# Substitutions in a minibinder against DNA-3-methyladenine glycosylase II

The binder covers a largely helical surface of DNA-3-methyladenine glycosylase II from Enterobacterales, where tryptophans, tyrosines and aliphatic residues lie alongside basic side chains. All complexes described here are predicted, and all effects on binding are inferred from their computed interface scores rather than measured.

Target sequence: MRLPGCIDAFEQGVRAILGQLVSVAMAAKLTAKVVQLYGERLDDFPEYICFPTPQRLAAADPQALKALGMPLKRAEALIHLANAALEGSLPMTIPGDVEQAMKTLQTFPGIGRWTANYFALRGWQAKDVFLPDDYLIKQRFPGMTPAQIRRYAERWKPWRSYALLHIWYTEGWQPDGTDEL

Starting 70-residue minibinder: QRLYSLRELEDRFSEYLDSKAREEGLVEPYTIDTMKSLFEEFVGEVRNKASPEVMEEFENEFDRFIRSLQ

Co-folded model of the target and the binder:
Amino acid sequence: MRLPGCIDAFEQGVRAILGQLVSVAMAAKLTAKVVQLYGERLDDFPEYICFPTPQRLAAADPQALKALGMPLKRAEALIHLANAALEGSLPMTIPGDVEQAMKTLQTFPGIGRWTANYFALRGWQAKDVFLPDDYLIKQRFPGMTPAQIRRYAERWKPWRSYALLHIWYTEGWQPDGTDEL
Amino acid sequence: QRLYSLRELEDRFSEYLDSKAREEGLVEPYTIDTMKSLFEEFVGEVRNKASPEVMEEFENEFDRFIRSLQ
């Protein structure tokens, strides 16, 4: 349980990492264990546990996180995310260049295309973003420039982030009329 | 109660998709069939919260979105 307020991008990033490759029920159990171990209680409201801060998670022992029921690599991803938040390299609000920010997120340990998209969707509310310069996207649109890809993707407004995710994970996907280009 | 605009339906559907993804643990991207099923469920929940004209526009918009992904 946590205090009312805005859920920040760091919390969404932690939830994105903890949700990898597990059921919703398992993700909820794992999240609760992390909150219990690393969350802070407020003096005036002892029944509430705040979501762990970047400071608290950055100081965590990866083996202790693993013992809660996650792979060691996932524990290391959490710690790296926490350090990025402390260093200011994790944007806490929607960045001006979402495409570059998502590319940067994918350089983080344990954060691939799926997790970066999930984070952008929930942490930045970036529901309508397409990435014409993404390497895999360019492969799906052979013979098209980024400007052409961006115009093509307008057909998926207002859900371009969901189209992006679909196209990333659908081998053999191609735009209409690809043979004619 | 105030009826939803098209923009509100779009935003609420995006939130619905995010909520369902959390329930499923985001193991895989949604298939087109899954997105259609979730859309039908969402429309069922909000049908009386927007005018018939806005609902038709919303449904046509989603149909175009889905067809363009296929």

Initially, the binder's helix 1 meets target Arg122, Lys127, Pro158, Trp159 and Tyr162. The following loop and helix 2 reach target Leu165, His166 and Tyr169, while helix 3 covers a patch that includes target Trp156, Trp159 and Ala163. Every substitution is made in the binder, on the best design so far, termed the current lead.

## Step 1: Glu28Gly

Loop residue Glu28, which has no stable target contact, becomes glycine. The variant ranks about level with the starting design and is not kept. Gly28 forms a backbone hydrogen bond to target Tyr118, apparently with little net benefit.

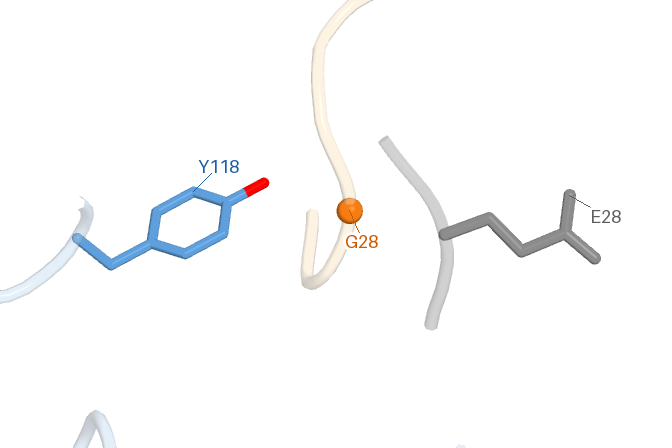
Glu28Gly near target Tyr118, with the old residue in gray, the new in orange and the target in blue. Each close-up shows one of several predicted models, with close polar atoms joined by dashes; the description keeps to bonds found in a majority of the models.

## Step 2: Ser14Lys, Asp18Tyr and Ser68Tyr

In helix 1, Ser14 touches target Lys127, while Asp18 touches target Arg122 and hydrogen-bonds to Tyr162. In helix 3, Ser68 rests against target Arg155 and hydrogen-bonds to Trp156. With lysine, tyrosine and tyrosine in their places, the design is predicted to bind worse and is dropped.

Lys14 adds hydrogen bonds to target Leu121 and Tyr162, Tyr18 spreads across target Asn117, Tyr118, Leu121, Arg122 and Tyr162, and Tyr68 keeps serine's partners. The added bulk may fit poorly, but no single substitution can be blamed.

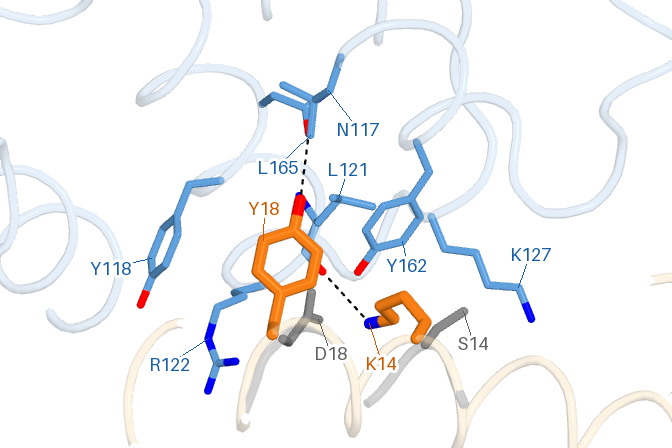
Asp18Tyr and Ser14Lys among target residues including Tyr118, Leu121, Arg122, Lys127 and Tyr162.

## Step 3: Ser68Gln

Glutamine replaces Ser68 beside target Arg155 and Trp156. The ranking hardly moves, and serine stays. Gln68 gains a hydrogen bond to Arg155 and bonds to Trp156 through its backbone, perhaps an even exchange.

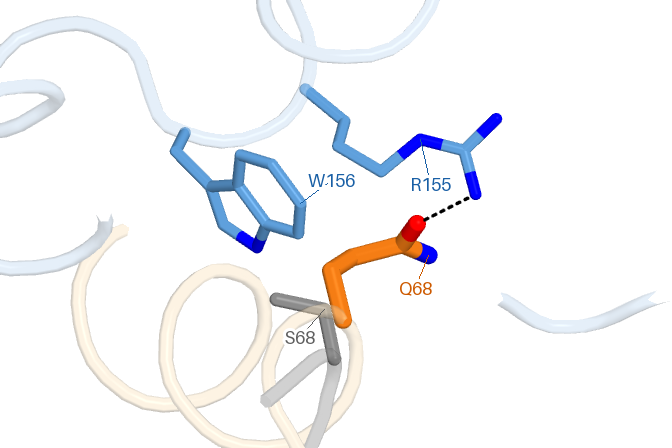
Ser68Gln beside target Arg155 and Trp156.

## Step 4: Leu17Met

Leu17 in helix 1 lies against target Tyr162. Methionine here is expected to help, and the variant becomes the current lead. Met17 touches the same ring, but the binder repositions, and the salt bridge to target Lys127 passes from binder Asp11 to Asp18. A flexible, unbranched side chain may let the helix settle more comfortably.

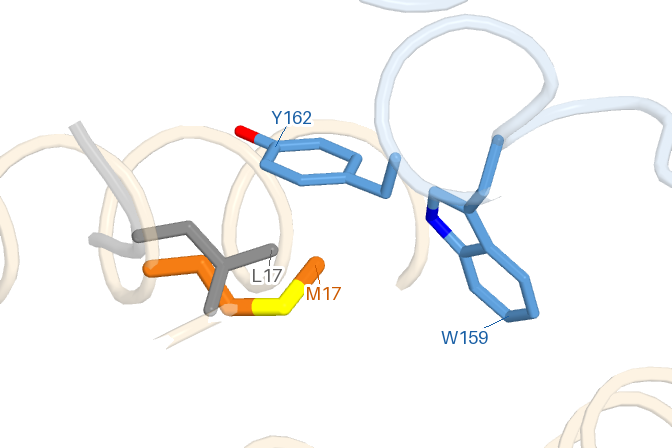
Leu17Met with target Trp159 and Tyr162.

## Step 5: Tyr30Thr, Phe65Tyr and Ser68Tyr

Loop residue Tyr30 now touches target Tyr162. In helix 3, Phe65 sits among target Trp156, Trp159 and Ala163, and Ser68 meets target Arg155 and Trp156. The triple substitution is inferior by the score and is set aside.

Thr30 loses touch with the target, Tyr65 adds hydrogen bonds to the target backbone at Trp159 and Ala163, and Tyr68 keeps its neighbours without the hydrogen bond. Losing the ring at position 30 is a plausible cost, although this step does not isolate it.

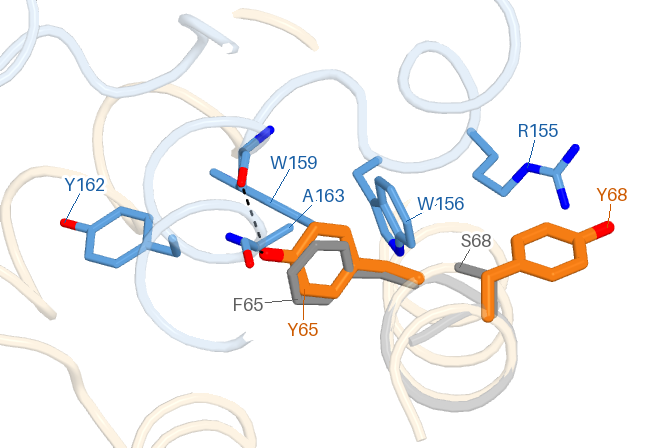
Phe65Tyr and Ser68Tyr with target Arg155, Trp156, Trp159, Tyr162 and Ala163.

## Step 6: Ser68Gly

Glycine removes the side chain of Ser68, which contacts target Arg155 and Trp156. Predicted binding is essentially unchanged, so the current lead stands. Gly68 bonds to Trp156 through its backbone, suggesting that the side chain is dispensable.

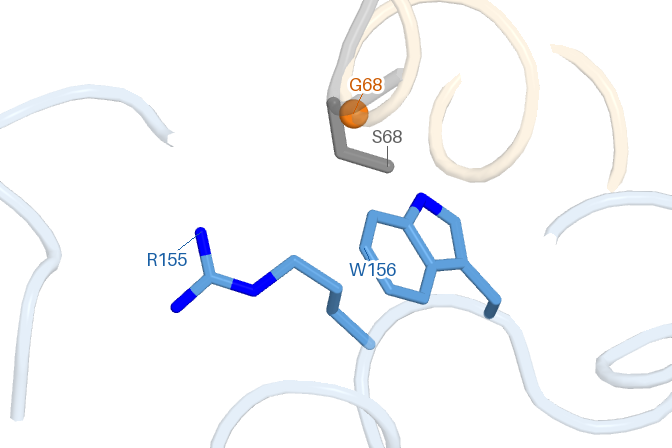
Ser68Gly next to target Arg155 and Trp156.

## Step 7: Arg7Glu, Ser14Ala and Pro29Arg

Neither Arg7 in helix 1 nor Pro29 in the loop holds a lasting contact in the current lead, whereas Ser14 touches target Lys127 and hydrogen-bonds to Trp159 and Tyr162. The combination ranks better, and all three substitutions are carried forward.

Glu7 and Arg29 likewise lack stable contacts. The binder shifts, and Ala14 nestles against target Lys127 and Tyr162, keeping the backbone bond to the latter. Binder Asp18 now also leans on that tyrosine, and binder Glu10 gains a backbone bond to target Trp159. Small, helix-favoring alanine may permit a closer approach, but its share of the gain is unknown.

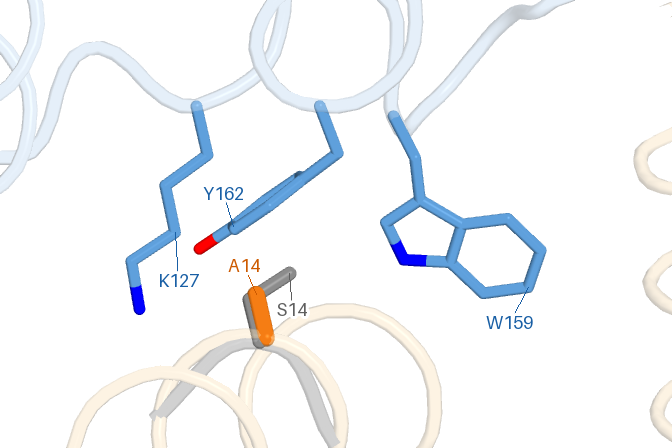
Ser14Ala with target Lys127, Trp159 and Tyr162, the old binder superimposed on the new pose.

## Step 8: Glu10Ser

Glu10 in helix 1 lies over target Pro158 and Trp159. A serine in its place ranks similarly and is not adopted. Ser10 loses Pro158 but retains the packing and backbone bond with Trp159, which may matter more.

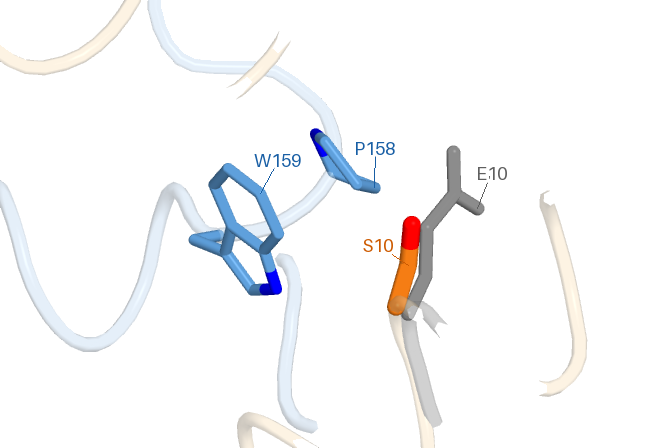
Glu10Ser beside target Pro158 and Trp159.

## Step 9: Leu9Val

Valine replaces Leu9, a helix 1 residue without a consistent target contact. The result is superior by the score and becomes the current lead. Val9 also stays off the interface, while binder Glu28 gains contact with target Leu165. The effect is presumably indirect, since local contacts do not explain it.

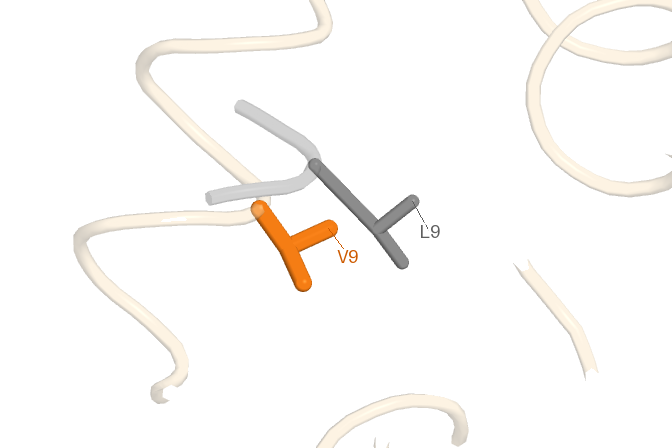
Leu9Val, with no target residue near enough to be drawn.

## Step 10: Tyr30His

Tyr30 now spans target Tyr162 and Leu165, with a backbone hydrogen bond to target His166. Histidine is expected to hurt, so tyrosine remains. His30 keeps Tyr162 and His166 but loses Leu165, and binder Leu69 stops packing against target Trp173. The smaller, more polar ring probably covers this patch less well.

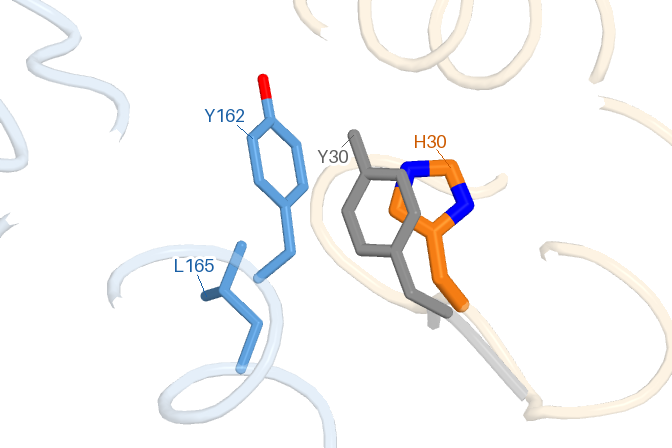
Tyr30His with target Tyr162 and Leu165.

## Step 11: Glu10Asp

Aspartate shortens Glu10, which rests on target Pro158 and Trp159. This variant ranks worse and is discarded. The contacts are unchanged and offer no explanation, although aspartate's low helix propensity could contribute.

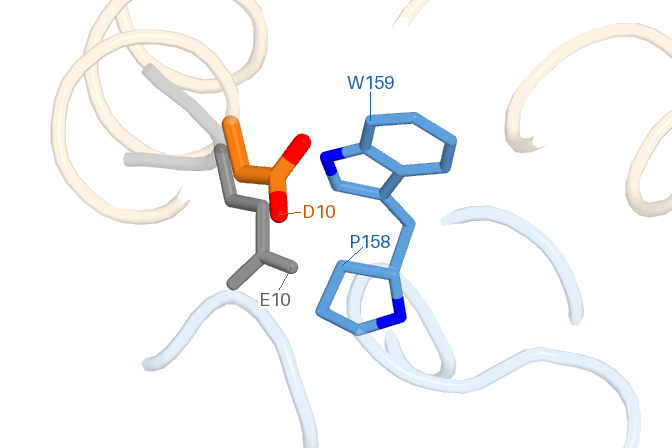
Glu10Asp against target Pro158 and Trp159.

## Step 12: Phe65Ile

Phe65, now surrounded by target Trp156, Trp159, Tyr162 and Ala163, becomes isoleucine. The design is predicted to bind far worse and is rejected. Ile65 reaches only the tryptophans. Binder Ser68 and Leu69 lose packing against target Arg155 and Trp173, respectively, though binder Arg64 gains a bond to the Arg155 backbone. A shorter, branched side chain apparently cannot fill this aromatic site.

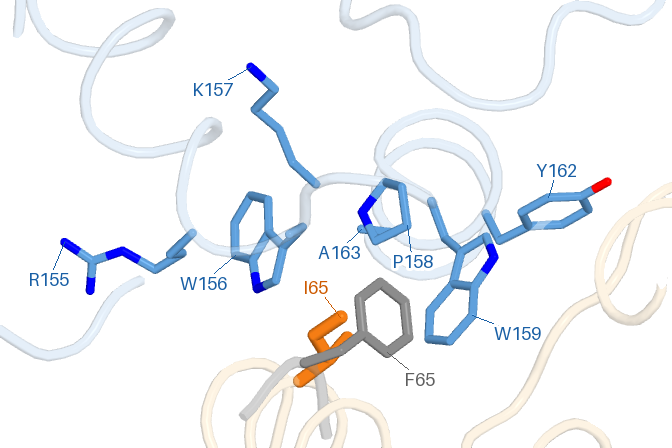
Phe65Ile among target residues including Trp156, Trp159, Tyr162 and Ala163.

## Step 13: Glu28Gln

Glu28 now forms a salt bridge with target Arg122 and lies against Leu165 and Tyr169. Glutamine makes little difference to the ranking and is not retained. Gln28 lacks the bridge and only grazes Leu165 and Tyr169, but binder Arg29 gains contact with Tyr169, possibly compensating.

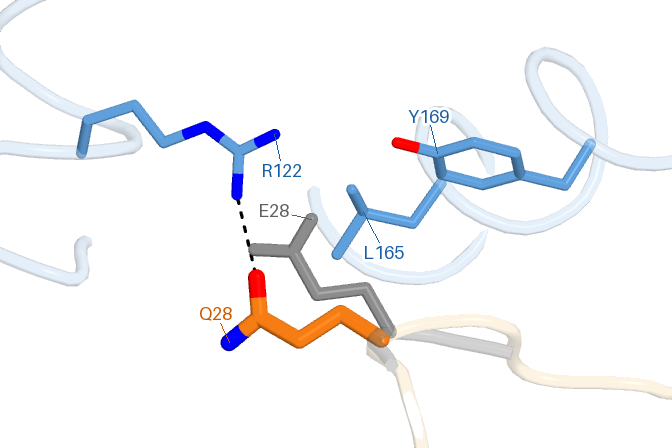
Glu28Gln with target Arg122, Leu165 and Tyr169.

## Step 14: Leu69Ala

Near the end of helix 3, Leu69 contacts target Trp156, Ala163, His166, Ile167 and Trp173. Truncation to alanine is inferior by the score, and leucine stays. Ala69 makes backbone bonds to His166 and Trp173 but packs only against Trp156, so lost hydrophobic burial is the likely cost.

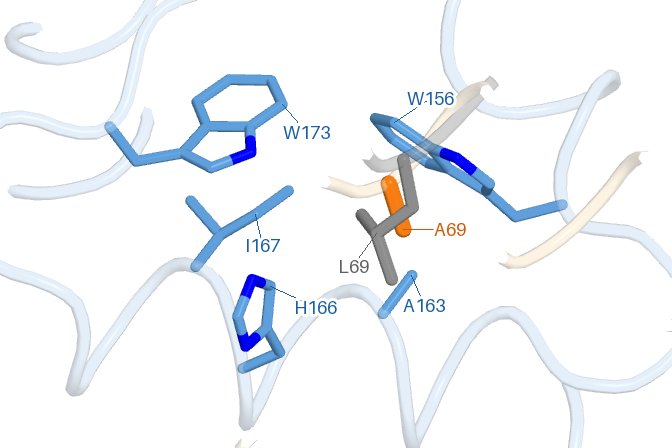
Leu69Ala among target Trp156, Ala163, His166, Ile167 and Trp173.

## Step 15: Glu10Gln

Glutamine removes the charge of Glu10 beside target Pro158 and Trp159. No appreciable change in binding is predicted, and the current lead is kept. Gln10 reproduces glutamate's contacts, suggesting that the charge is unnecessary.

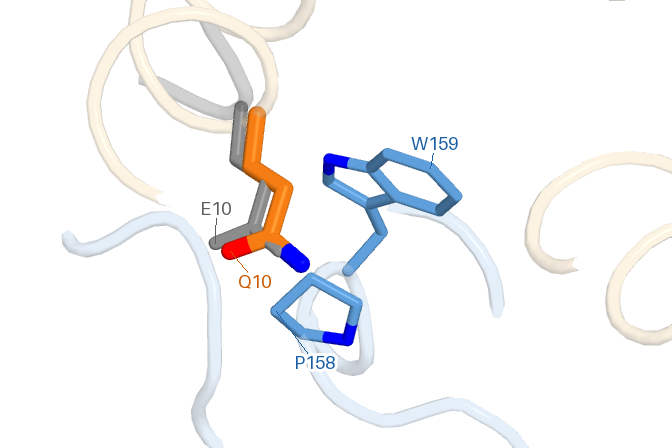
Glu10Gln next to target Pro158 and Trp159.

## Step 16: Tyr30Leu

Leucine replaces Tyr30, which engages target Tyr162, Leu165 and His166. The variant ranks far worse and is abandoned. Leu30 retains only Tyr162, and the binder moves: its Ala14 and Asp18 no longer pack against that ring, and its Glu28 leaves Leu165. Together with the milder loss for histidine, this suggests that a large, flat ring helps position both the loop and helix 1.

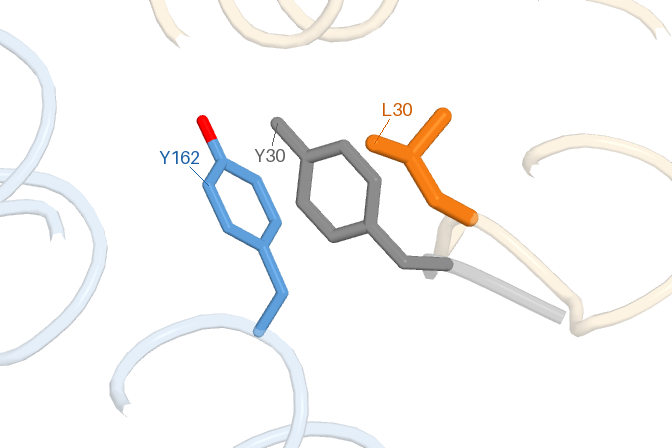
Tyr30Leu with target Tyr162, the old binder superimposed on the new pose.

## Step 17: Ala14Ile

Ala14 sits against target Lys127 and Tyr162. Isoleucine is expected to hurt greatly, so alanine is retained. Ile14 adds contact with target Trp159 but loses the backbone bond to Tyr162. Binder Glu10 parts from Trp159, and binder Asp18 loses its packing against Tyr162. The branched side chain probably wedges the helix away.

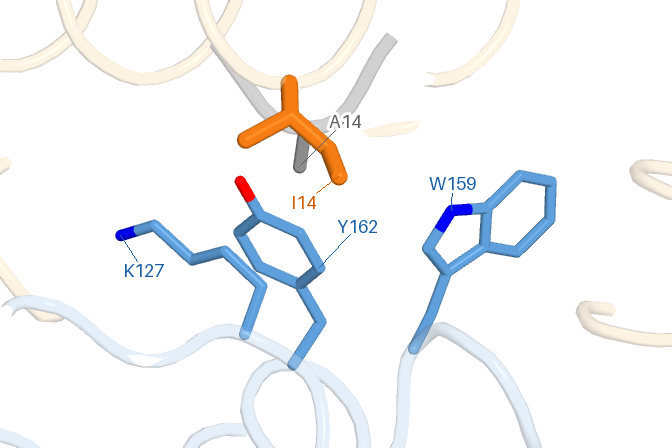
Ala14Ile with target Lys127, Trp159 and Tyr162.

## The final design

The best design carries Arg7Glu, Leu9Val, Ser14Ala, Leu17Met and Pro29Arg. It ranks far better than the start, and its interface is predicted with confidence.

Final sequence: QRLYSLEEVEDRFAEYMDSKAREEGLVERYTIDTMKSLFEEFVGEVRNKASPEVMEEFENEFDRFIRSLQ

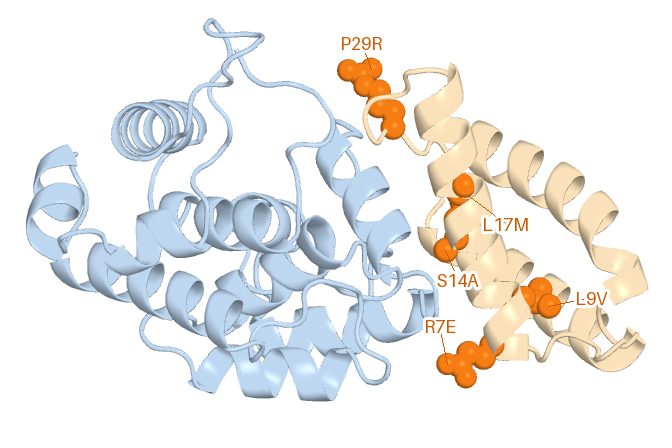
The final complex, with the target pale blue, the binder pale orange and the substituted side chains as orange spheres.

## What this target wants from a binder

The predictions favor hydrophobic coverage of the target's aromatic surface. Binder position 65 prefers phenylalanine among target Trp156, Trp159 and Tyr162, position 69 leucine reaching target Ile167 and Trp173, and position 30 tyrosine across target Tyr162 and Leu165. Helix 1 fares best with small alanine at 14 and flexible methionine at 17. Binder Phe13, Phe58, Glu61 and Phe62 also contact target Trp159, and binder Ile32 meets target His166, but these positions are untested.

Polar positions are more permissive: 10 accepts serine or glutamine, and 28 and 68 accept glycine or glutamine in the designs where they are tried. The predictions disfavor smaller side chains at 30, 65 and 69, bulk at 14 and aspartate at 10, and extra hydrogen bonds do not by themselves ensure a better rank.